Interviewer: The target is the chromosomal replication initiator DnaA C-terminal domain-containing protein from the Parcubacteria group.

Target sequence: MKRSLTPREVITTVASYFDISIEDVLGKSREKKLAFPRQIIMFLLREELKLSYPNIGDELGGRDHTTAMHAHTKIATNIDNDLKLKQDLEMIKQRLYANSV

Starting nanobody, numbered sequentially: QVQLQESGGGTVQPGGSLKLSCSAAPEDFSSIDYAGWFRQAPGQEREFVAGIVLEDGFTYYADSVKGRFTISRDNAMNAVYLQMNSVKAEDTAVYYCAADDEDDFSLRADEYLYWGQGTQVTVSS

Predicted starting complex, target first:
Amino acid sequence: MKRSLTPREVITTVASYFDISIEDVLGKSREKKLAFPRQIIMFLLREELKLSYPNIGDELGGRDHTTAMHAHTKIATNIDNDLKLKQDLEMIKQRLYANSV
Amino acid sequence: QVQLQESGGGTVQPGGSLKLSCSAAPEDFSSIDYAGWFRQAPGQEREFVAGIVLEDGFTYYADSVKGRFTISRDNAMNAVYLQMNSVKAEDTAVYYCAADDEDDFSLRADEYLYWGQGTQVTVSS
């Protein structure tokens, strides 16, 4: 059975992958363990769901579009030269699309 | 704990150039995730001018200054700069350096924890 991927499914899957809570991901905490998962979420919302940058910010606790723009740029420029990032993204995408197979 | 200090303000003719500097004391910018410049003209609200993420050099500019202003940082994290070229009368304002130690970059003034006292830039013929 094939269905559309939702922003909530992306957020939930990434949070589970990094073993962090959804409340912390959507909050204003400055802990570095939360920044990278948020950036991954914003990247995936852009690449997989084609959301606009303002809408991505809204999904991430009311962050502005420049936060989403920076997150997307950072992940996109690093994916081809950071093996761990590439592996994390592949594993997360496998989880996201598990019900589509 | 971080005190920001702007310098380089002054009077400049239309079409001219100025370079603003922002230093952090007693510490440098090494604990700061992003910095920006804001400005406020008399009777106006403070507006975003330019921002930079210090780790990776990502920059973002307000439309009104894009192509004329350049934000940059030195490699030692001692200073952030605003190069103002082709200045116009509408650029007259007090310019504020701002910084934040959260890694989620933002153009919103209320996201910045640290602020300088401002430096006046006046564009007049």
């Amino acid at each position: 059975m094939k269905r559309s991927l939702t922003p909530r499914e992306v957020i939930t899957t990434v949070a589970s992958y990094f073993d962090i809570s959804i409340e912390d991901v959507l909050g204003k905490s400055r802990e570095k363990k939360l920044a990278f998962p948020r950036q991954i979420i914003m990247f995936l919302l852009r690449e997989e769901l084609k959301l606009s940058y303002p809408n991505i910010g809204d999904e991430l606790g009311g962050r502005d579009h420049t936060t989403a723009m920076h997150a997307h740029t950072k992940i996109a420029t690093n994916i081809d030269n950071d093996l761990k990032l590439k592996q994390d993204l592949e594993m997360i995408k496998q989880r996201l699309y598990a019900n589509s197979v | 704990q971080v005190q920001l200090q702007e310098s380089g303000g002054g009077t400049v003719q239309p079409g001219g150039s100025l370079k603003l500097s922002c230093s952090a004391a007693p510490e440098d910018f090494s604990s700061i995730d992003y910095a920006g410049w804001f400005r406020q003209a008399p009777g106006q609200e403070r507006e975003f001018v330019a921002g930079i993420v210090l780790e990776d050099g990502f920059t973002y500019y307000a439309d009104s200054v894009k192509g004329r202003f350049t934000i940059s940082r030195d490699n030692a994290m001692n200073a952030v700069y605003l190069q103002m070229n082709s200045v116009k009368a509408e650029d007259t304002a007090v310019y504020y350096c701002a910084a934040d130690d959260e890694d989620d970059f933002s153009l919103r003034a209320d996201e910045y924890l640290y602020w300088g006292q401002g430096t006046q830039v006046t564009v007049s013929s």

Designer: Every structure and binding outcome here is a prediction from a modeled interface, not a measurement.

Interviewer: What does D101E+S106G do in the binder's CDR3?

Designer: Predicted binding is weaker. Glu101 loses the salt bridge to target Arg30, and Gly106 lacks the hydroxyl that bonded to target Asp64. Either loss could matter.

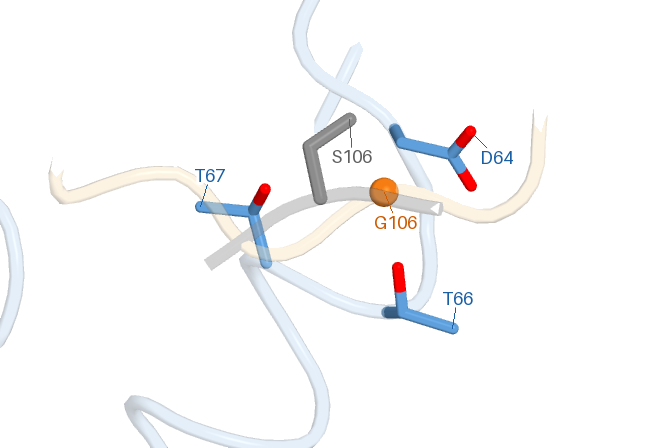
S106G beside target Asp64, Thr66 and Thr67, with the old side chain gray, the new orange and the target blue. These views use one predicted model apiece and draw its polar contacts as dashes; the discussion ignores those that don't recur across predictions.

Interviewer: And D104A+F105L?

Designer: The calculation strongly disfavors it. Alanine cannot keep the salt bridges from binder Asp104 to target Arg38 and Arg63. Leucine retains backbone bonding but loses the ring's packing against target Thr66 and His70.

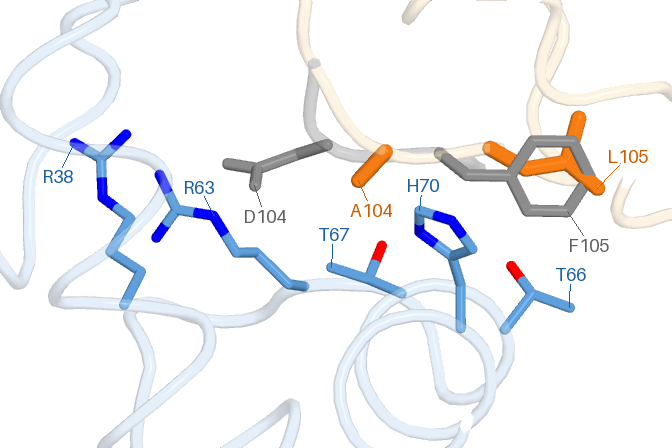
D104A+F105L with target Arg38, Arg63, Thr66 and His70.

Interviewer: What about E102V+F105L?

Designer: It is predicted to be harmful. Val102 still rests against target Arg30, so the missing ring at 105 is a likelier cause, though binder Asp104 also loses its bridge to target Arg38.

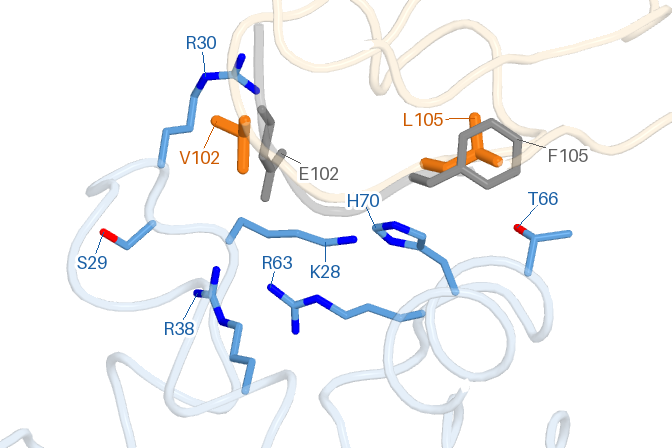
E102V+F105L with target Arg30, Arg38, Thr66 and His70.

Interviewer: How does V53P+L107F fare?

Designer: Predicted binding is much weaker. Pro53 in CDR2 still touches target His70, and Phe107 adds contact with target Met69. However, binder Phe58 shifts off target Met69 and His70, and binder Tyr60 loses its hydrogen bond to target His65, suggesting that CDR2 sits less well.

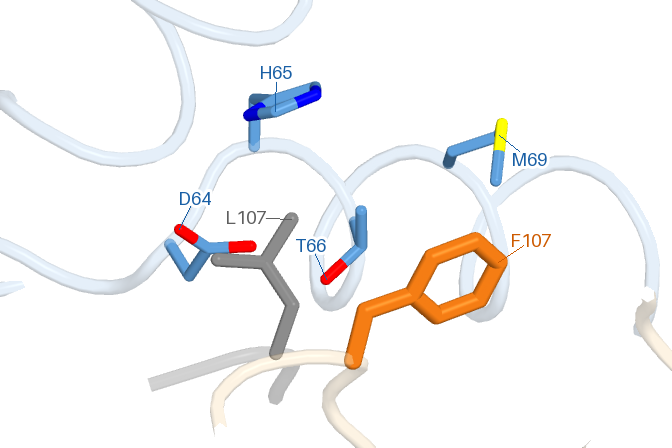
L107F with target His65, Thr66 and Met69.

Interviewer: What happens with Y60E+D103L?

Designer: This mutant is disfavored by the calculation. Leu103 gains contact with target Lys32, but Glu60 loses the bond to target His65 and only grazes Thr66 and Met69. A carboxylate probably covers that partly nonpolar patch poorly.

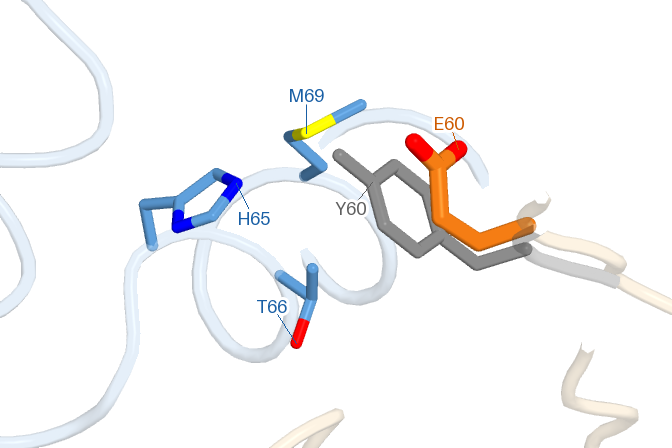
Y60E with target His65, Thr66 and Met69.

Interviewer: And V53Y+F105T?

Designer: It is predicted to be very harmful. Both original side chains touch target His70, so enlarging one and shrinking the other may spoil that fit. The mutant cannot be placed reliably, leaving its contacts unknown.

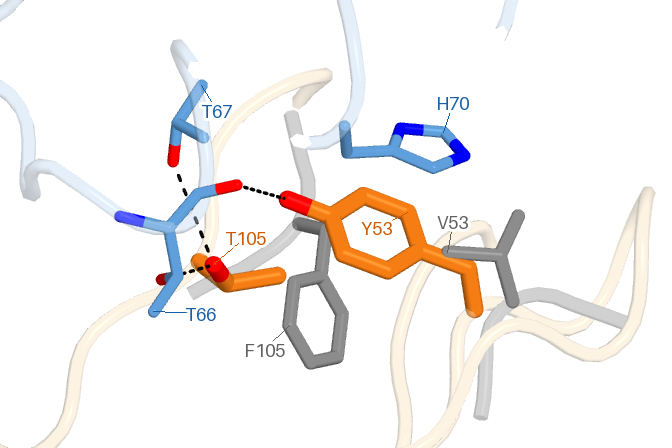
V53Y+F105T with target Thr66, Thr67 and His70.

Interviewer: What does D103I+L107S give?

Designer: Predicted binding is stronger, and this becomes the parent sequence. Ile103 touches target Lys32 as well as Ala35. Ser107 trades leucine's packing against target Thr66 for side-chain and backbone hydrogen bonds to target Asp64, which loses its bond to binder Ser106. A small hydrogen-bond donor plausibly suits that carboxylate, but neither substitution is isolated.

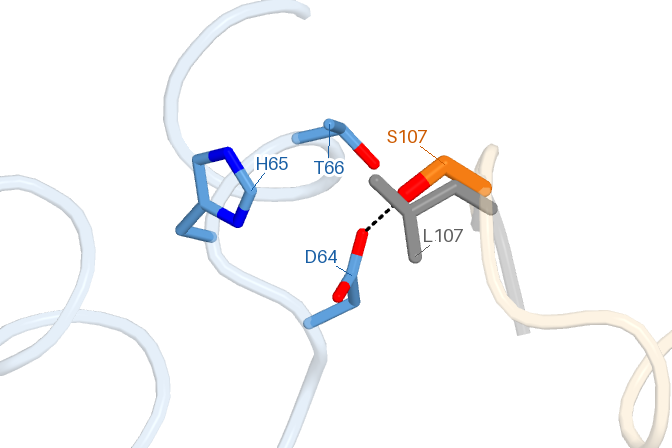
L107S with target Asp64, His65 and Thr66.

Interviewer: How does D104A+F105L behave on this parent?

Designer: It weakens predicted binding. The bridges to target Arg38 and Arg63 disappear again, along with the ring's contacts to target Thr66 and His70.

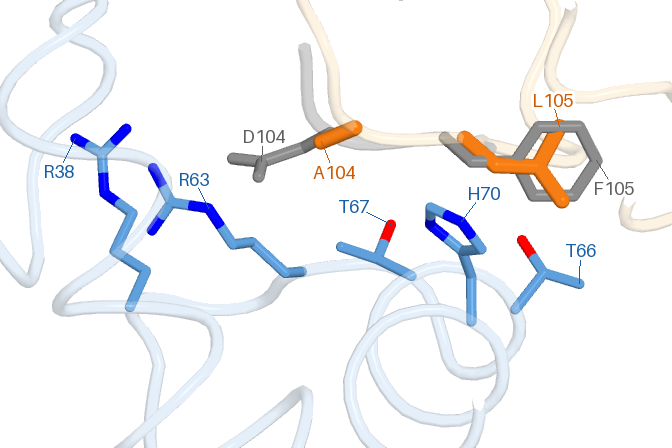
D104A+F105L with target Arg38, Arg63, Thr66 and His70.

Interviewer: And D28G+F105L?

Designer: The calculation disfavors it. Binder position 28, in CDR1, has no stable target contact either way, while Leu105 loses target His70. That points toward the ring, and a new bridge from binder Glu55 to target Lys74 apparently cannot compensate.

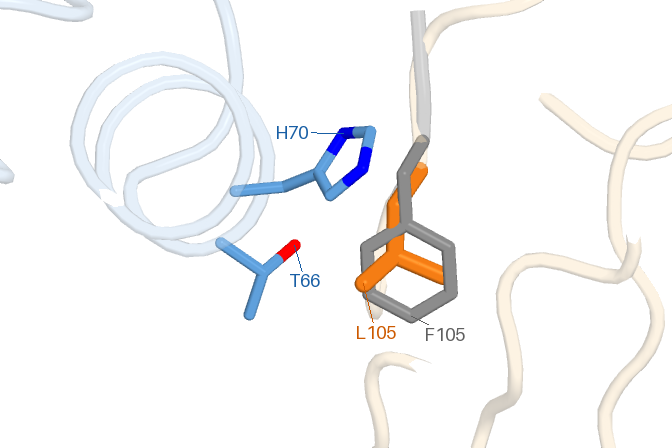
F105L with target Thr66 and His70.

Interviewer: What does E102V+F105L do now?

Designer: Predicted binding is much weaker. In this parent, Glu102 forms a salt bridge with target Arg30, so valine removes a charge pair while leucine removes aromatic packing. That may explain the larger penalty this time.

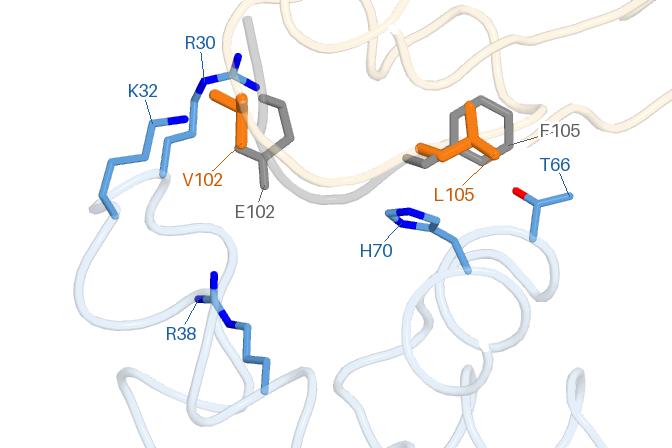
E102V+F105L with target Arg30, Thr66 and His70.

Interviewer: What about E55Q+F105H?

Designer: It is strongly disfavored by the calculation. Gln55 skims target Lys74 as glutamate did, and His105 keeps phenylalanine's partners, so the contacts don't explain the result. Perhaps a more polar ring suits target His70 less well.

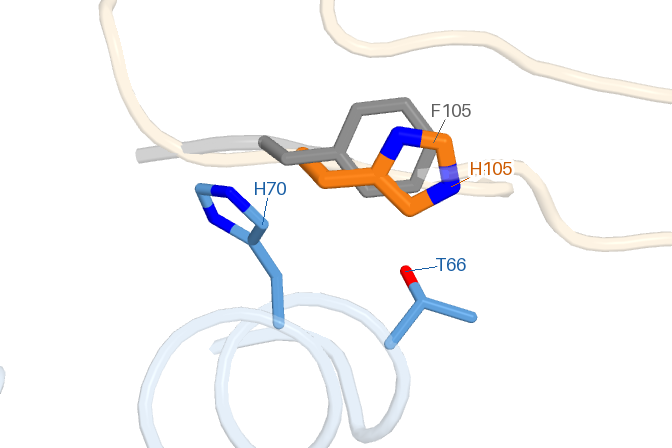
F105H with target Thr66 and His70.

Interviewer: And D104W+S107Q?

Designer: This pair is predicted to be very harmful. Trp104 lies against target Arg38 and Arg63 without balancing their charge, while Gln107 keeps a side-chain bond to target Asp64 but loses the backbone one. Added bulk at either position may contribute.

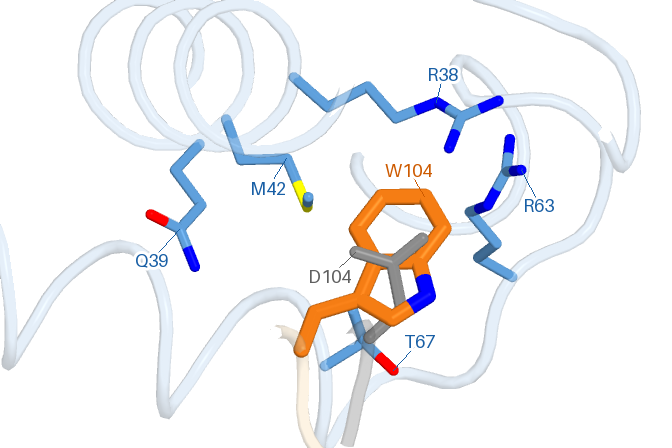
D104W with target Arg38, Arg63 and Thr67.

Interviewer: How does Y60W+D104E compare?

Designer: Predicted binding is weaker. Glu104 keeps both arginine bridges and adds one to target Arg30, which loses a backbone bond from binder Asp101. Trp60 preserves the packing but not the bond to target His65, hinting that tyrosine's hydroxyl matters.

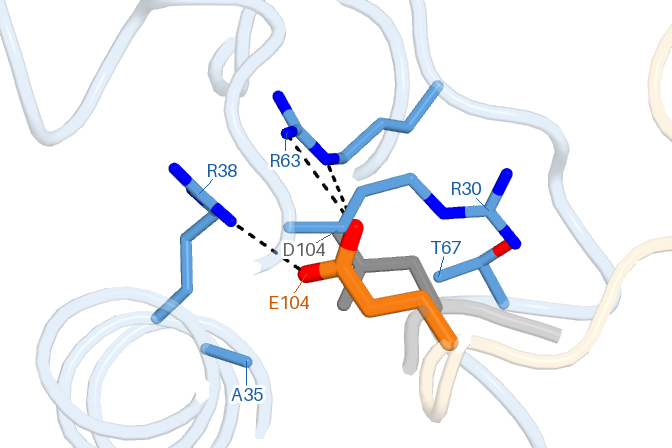
D104E with target Arg30, Arg38 and Arg63.

Interviewer: What happens with I103D+D104A?

Designer: The calculation favors it, making it the parent sequence. Ala104 gives up both arginine bridges, but binder Glu102 picks up target Arg38. The restored Asp103 leaves target Lys32 and Ala35 to hydrogen-bond with target Gln39 and pair with target Lys74. It made neither contact in the starting design, so removing the neighboring acid may let the loop settle differently.

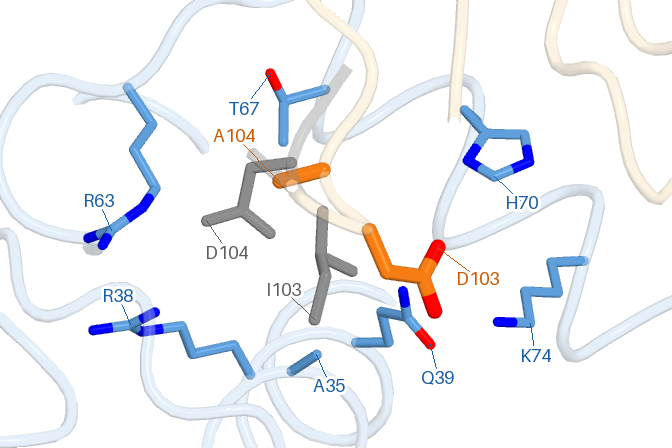
I103D+D104A with target Arg38, Gln39, Arg63 and Lys74.

Interviewer: And F58H+F105L?

Designer: Predicted binding is far weaker. In the parent, Phe58 covers target Met69, His70 and Thr73, and Phe105 also meets His70. No trustworthy arrangement emerges for the mutant, possibly because both hydrophobic rings are replaced.

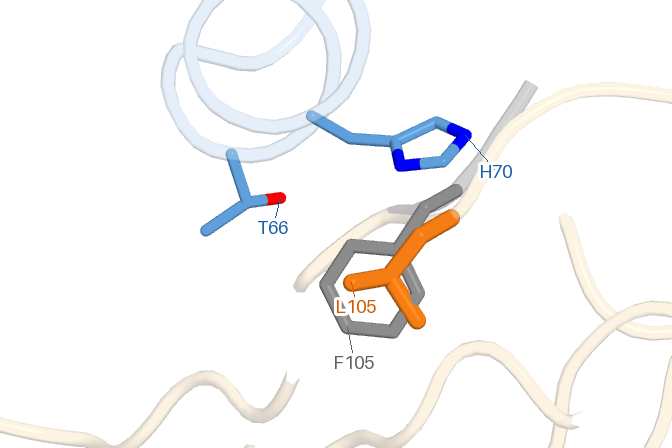
F105L with target Thr66 and His70.

Interviewer: What does D56E+L113R do?

Designer: It is predicted to be harmful. Glu56 keeps the bond to target His70 and gains a bridge to Lys74. However, Arg113 brings positive charge beside target Arg30, a likely repulsion, and binder Glu102 loses its bridge to target Arg38.

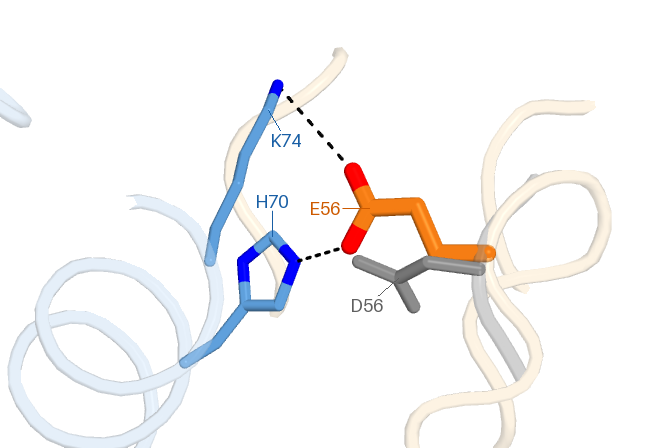
D56E with target His70 and Lys74.

Interviewer: How about E102D+D103G?

Designer: The calculation disfavors it. Asp102 keeps the charge but loses the bridges to target Arg30 and Arg38, probably for lack of reach. Gly103 gives up target Gln39 and Lys74.

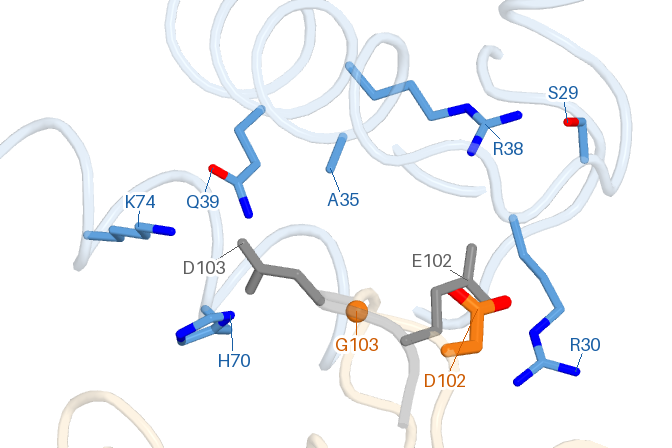
E102D+D103G with target Arg30, Arg38, Gln39 and Lys74.

Interviewer: And Y60M+L113F?

Designer: Predicted binding is much weaker. Met60 still touches target Thr66 and Met69 but loses the bond to His65, and Phe113 loses contact with target Arg30. The bridges from binder Glu102 to target Arg38 and binder Asp103 to target Lys74 also go, suggesting a wider disturbance of CDR3.

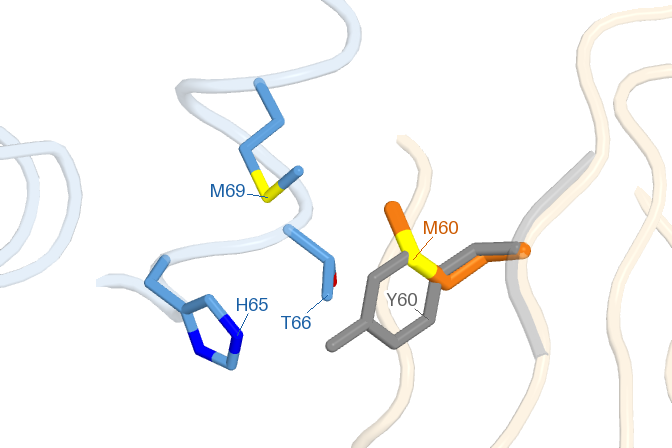
Y60M with target His65, Thr66 and Met69.

Interviewer: Which design comes out best overall?

Designer: The one produced by I103D+D104A. Position 103 is back to aspartate, so it differs from the start only by D104A+L107S, and its predicted binding is much stronger, with a confidently modeled interface.

Final sequence: QVQLQESGGGTVQPGGSLKLSCSAAPEDFSSIDYAGWFRQAPGQEREFVAGIVLEDGFTYYADSVKGRFTISRDNAMNAVYLQMNSVKAEDTAVYYCAADDEDAFSSRADEYLYWGQGTQVTVSS

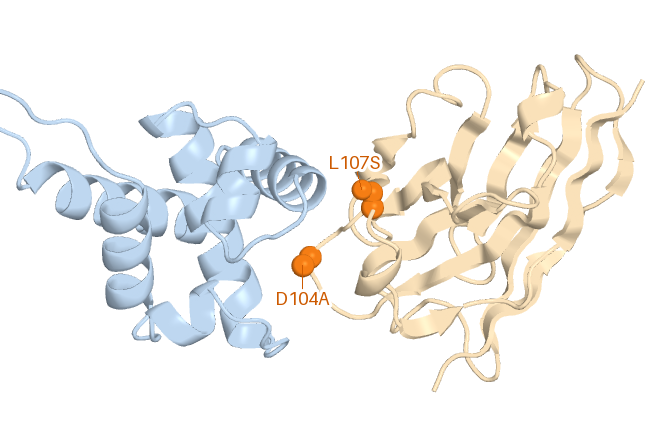
The final complex, with the target pale blue, the binder pale orange and the D104A+L107S side chains as orange spheres.

Interviewer: What does this target want from a binder?

Designer: The predictions favor aromatic side chains against the target helix running from His65 to Thr73: binder Phe58 and Phe105 around target His70, and binder Tyr60 with its hydroxyl at target His65. Binder Val53 and Asp56 complete that patch.

They also favor well-placed acids in CDR3. Binder Asp100, Asp101 and Glu102 pair with target Arg30, Glu102 also reaches target Arg38, and binder Asp103 engages target Gln39 and Lys74. Small residues accompany them: Ser107 bonding to target Asp64, and Ala104, which is favored alongside Asp103, Phe105 and Ser107.

The predictions argue against replacing the aromatics, shortening or neutralizing Glu102, adding bulk at 104 or 107, or replacing Leu113 with a positive residue beside target Arg30. Since the substitutions come in pairs, these preferences for single positions remain inferences.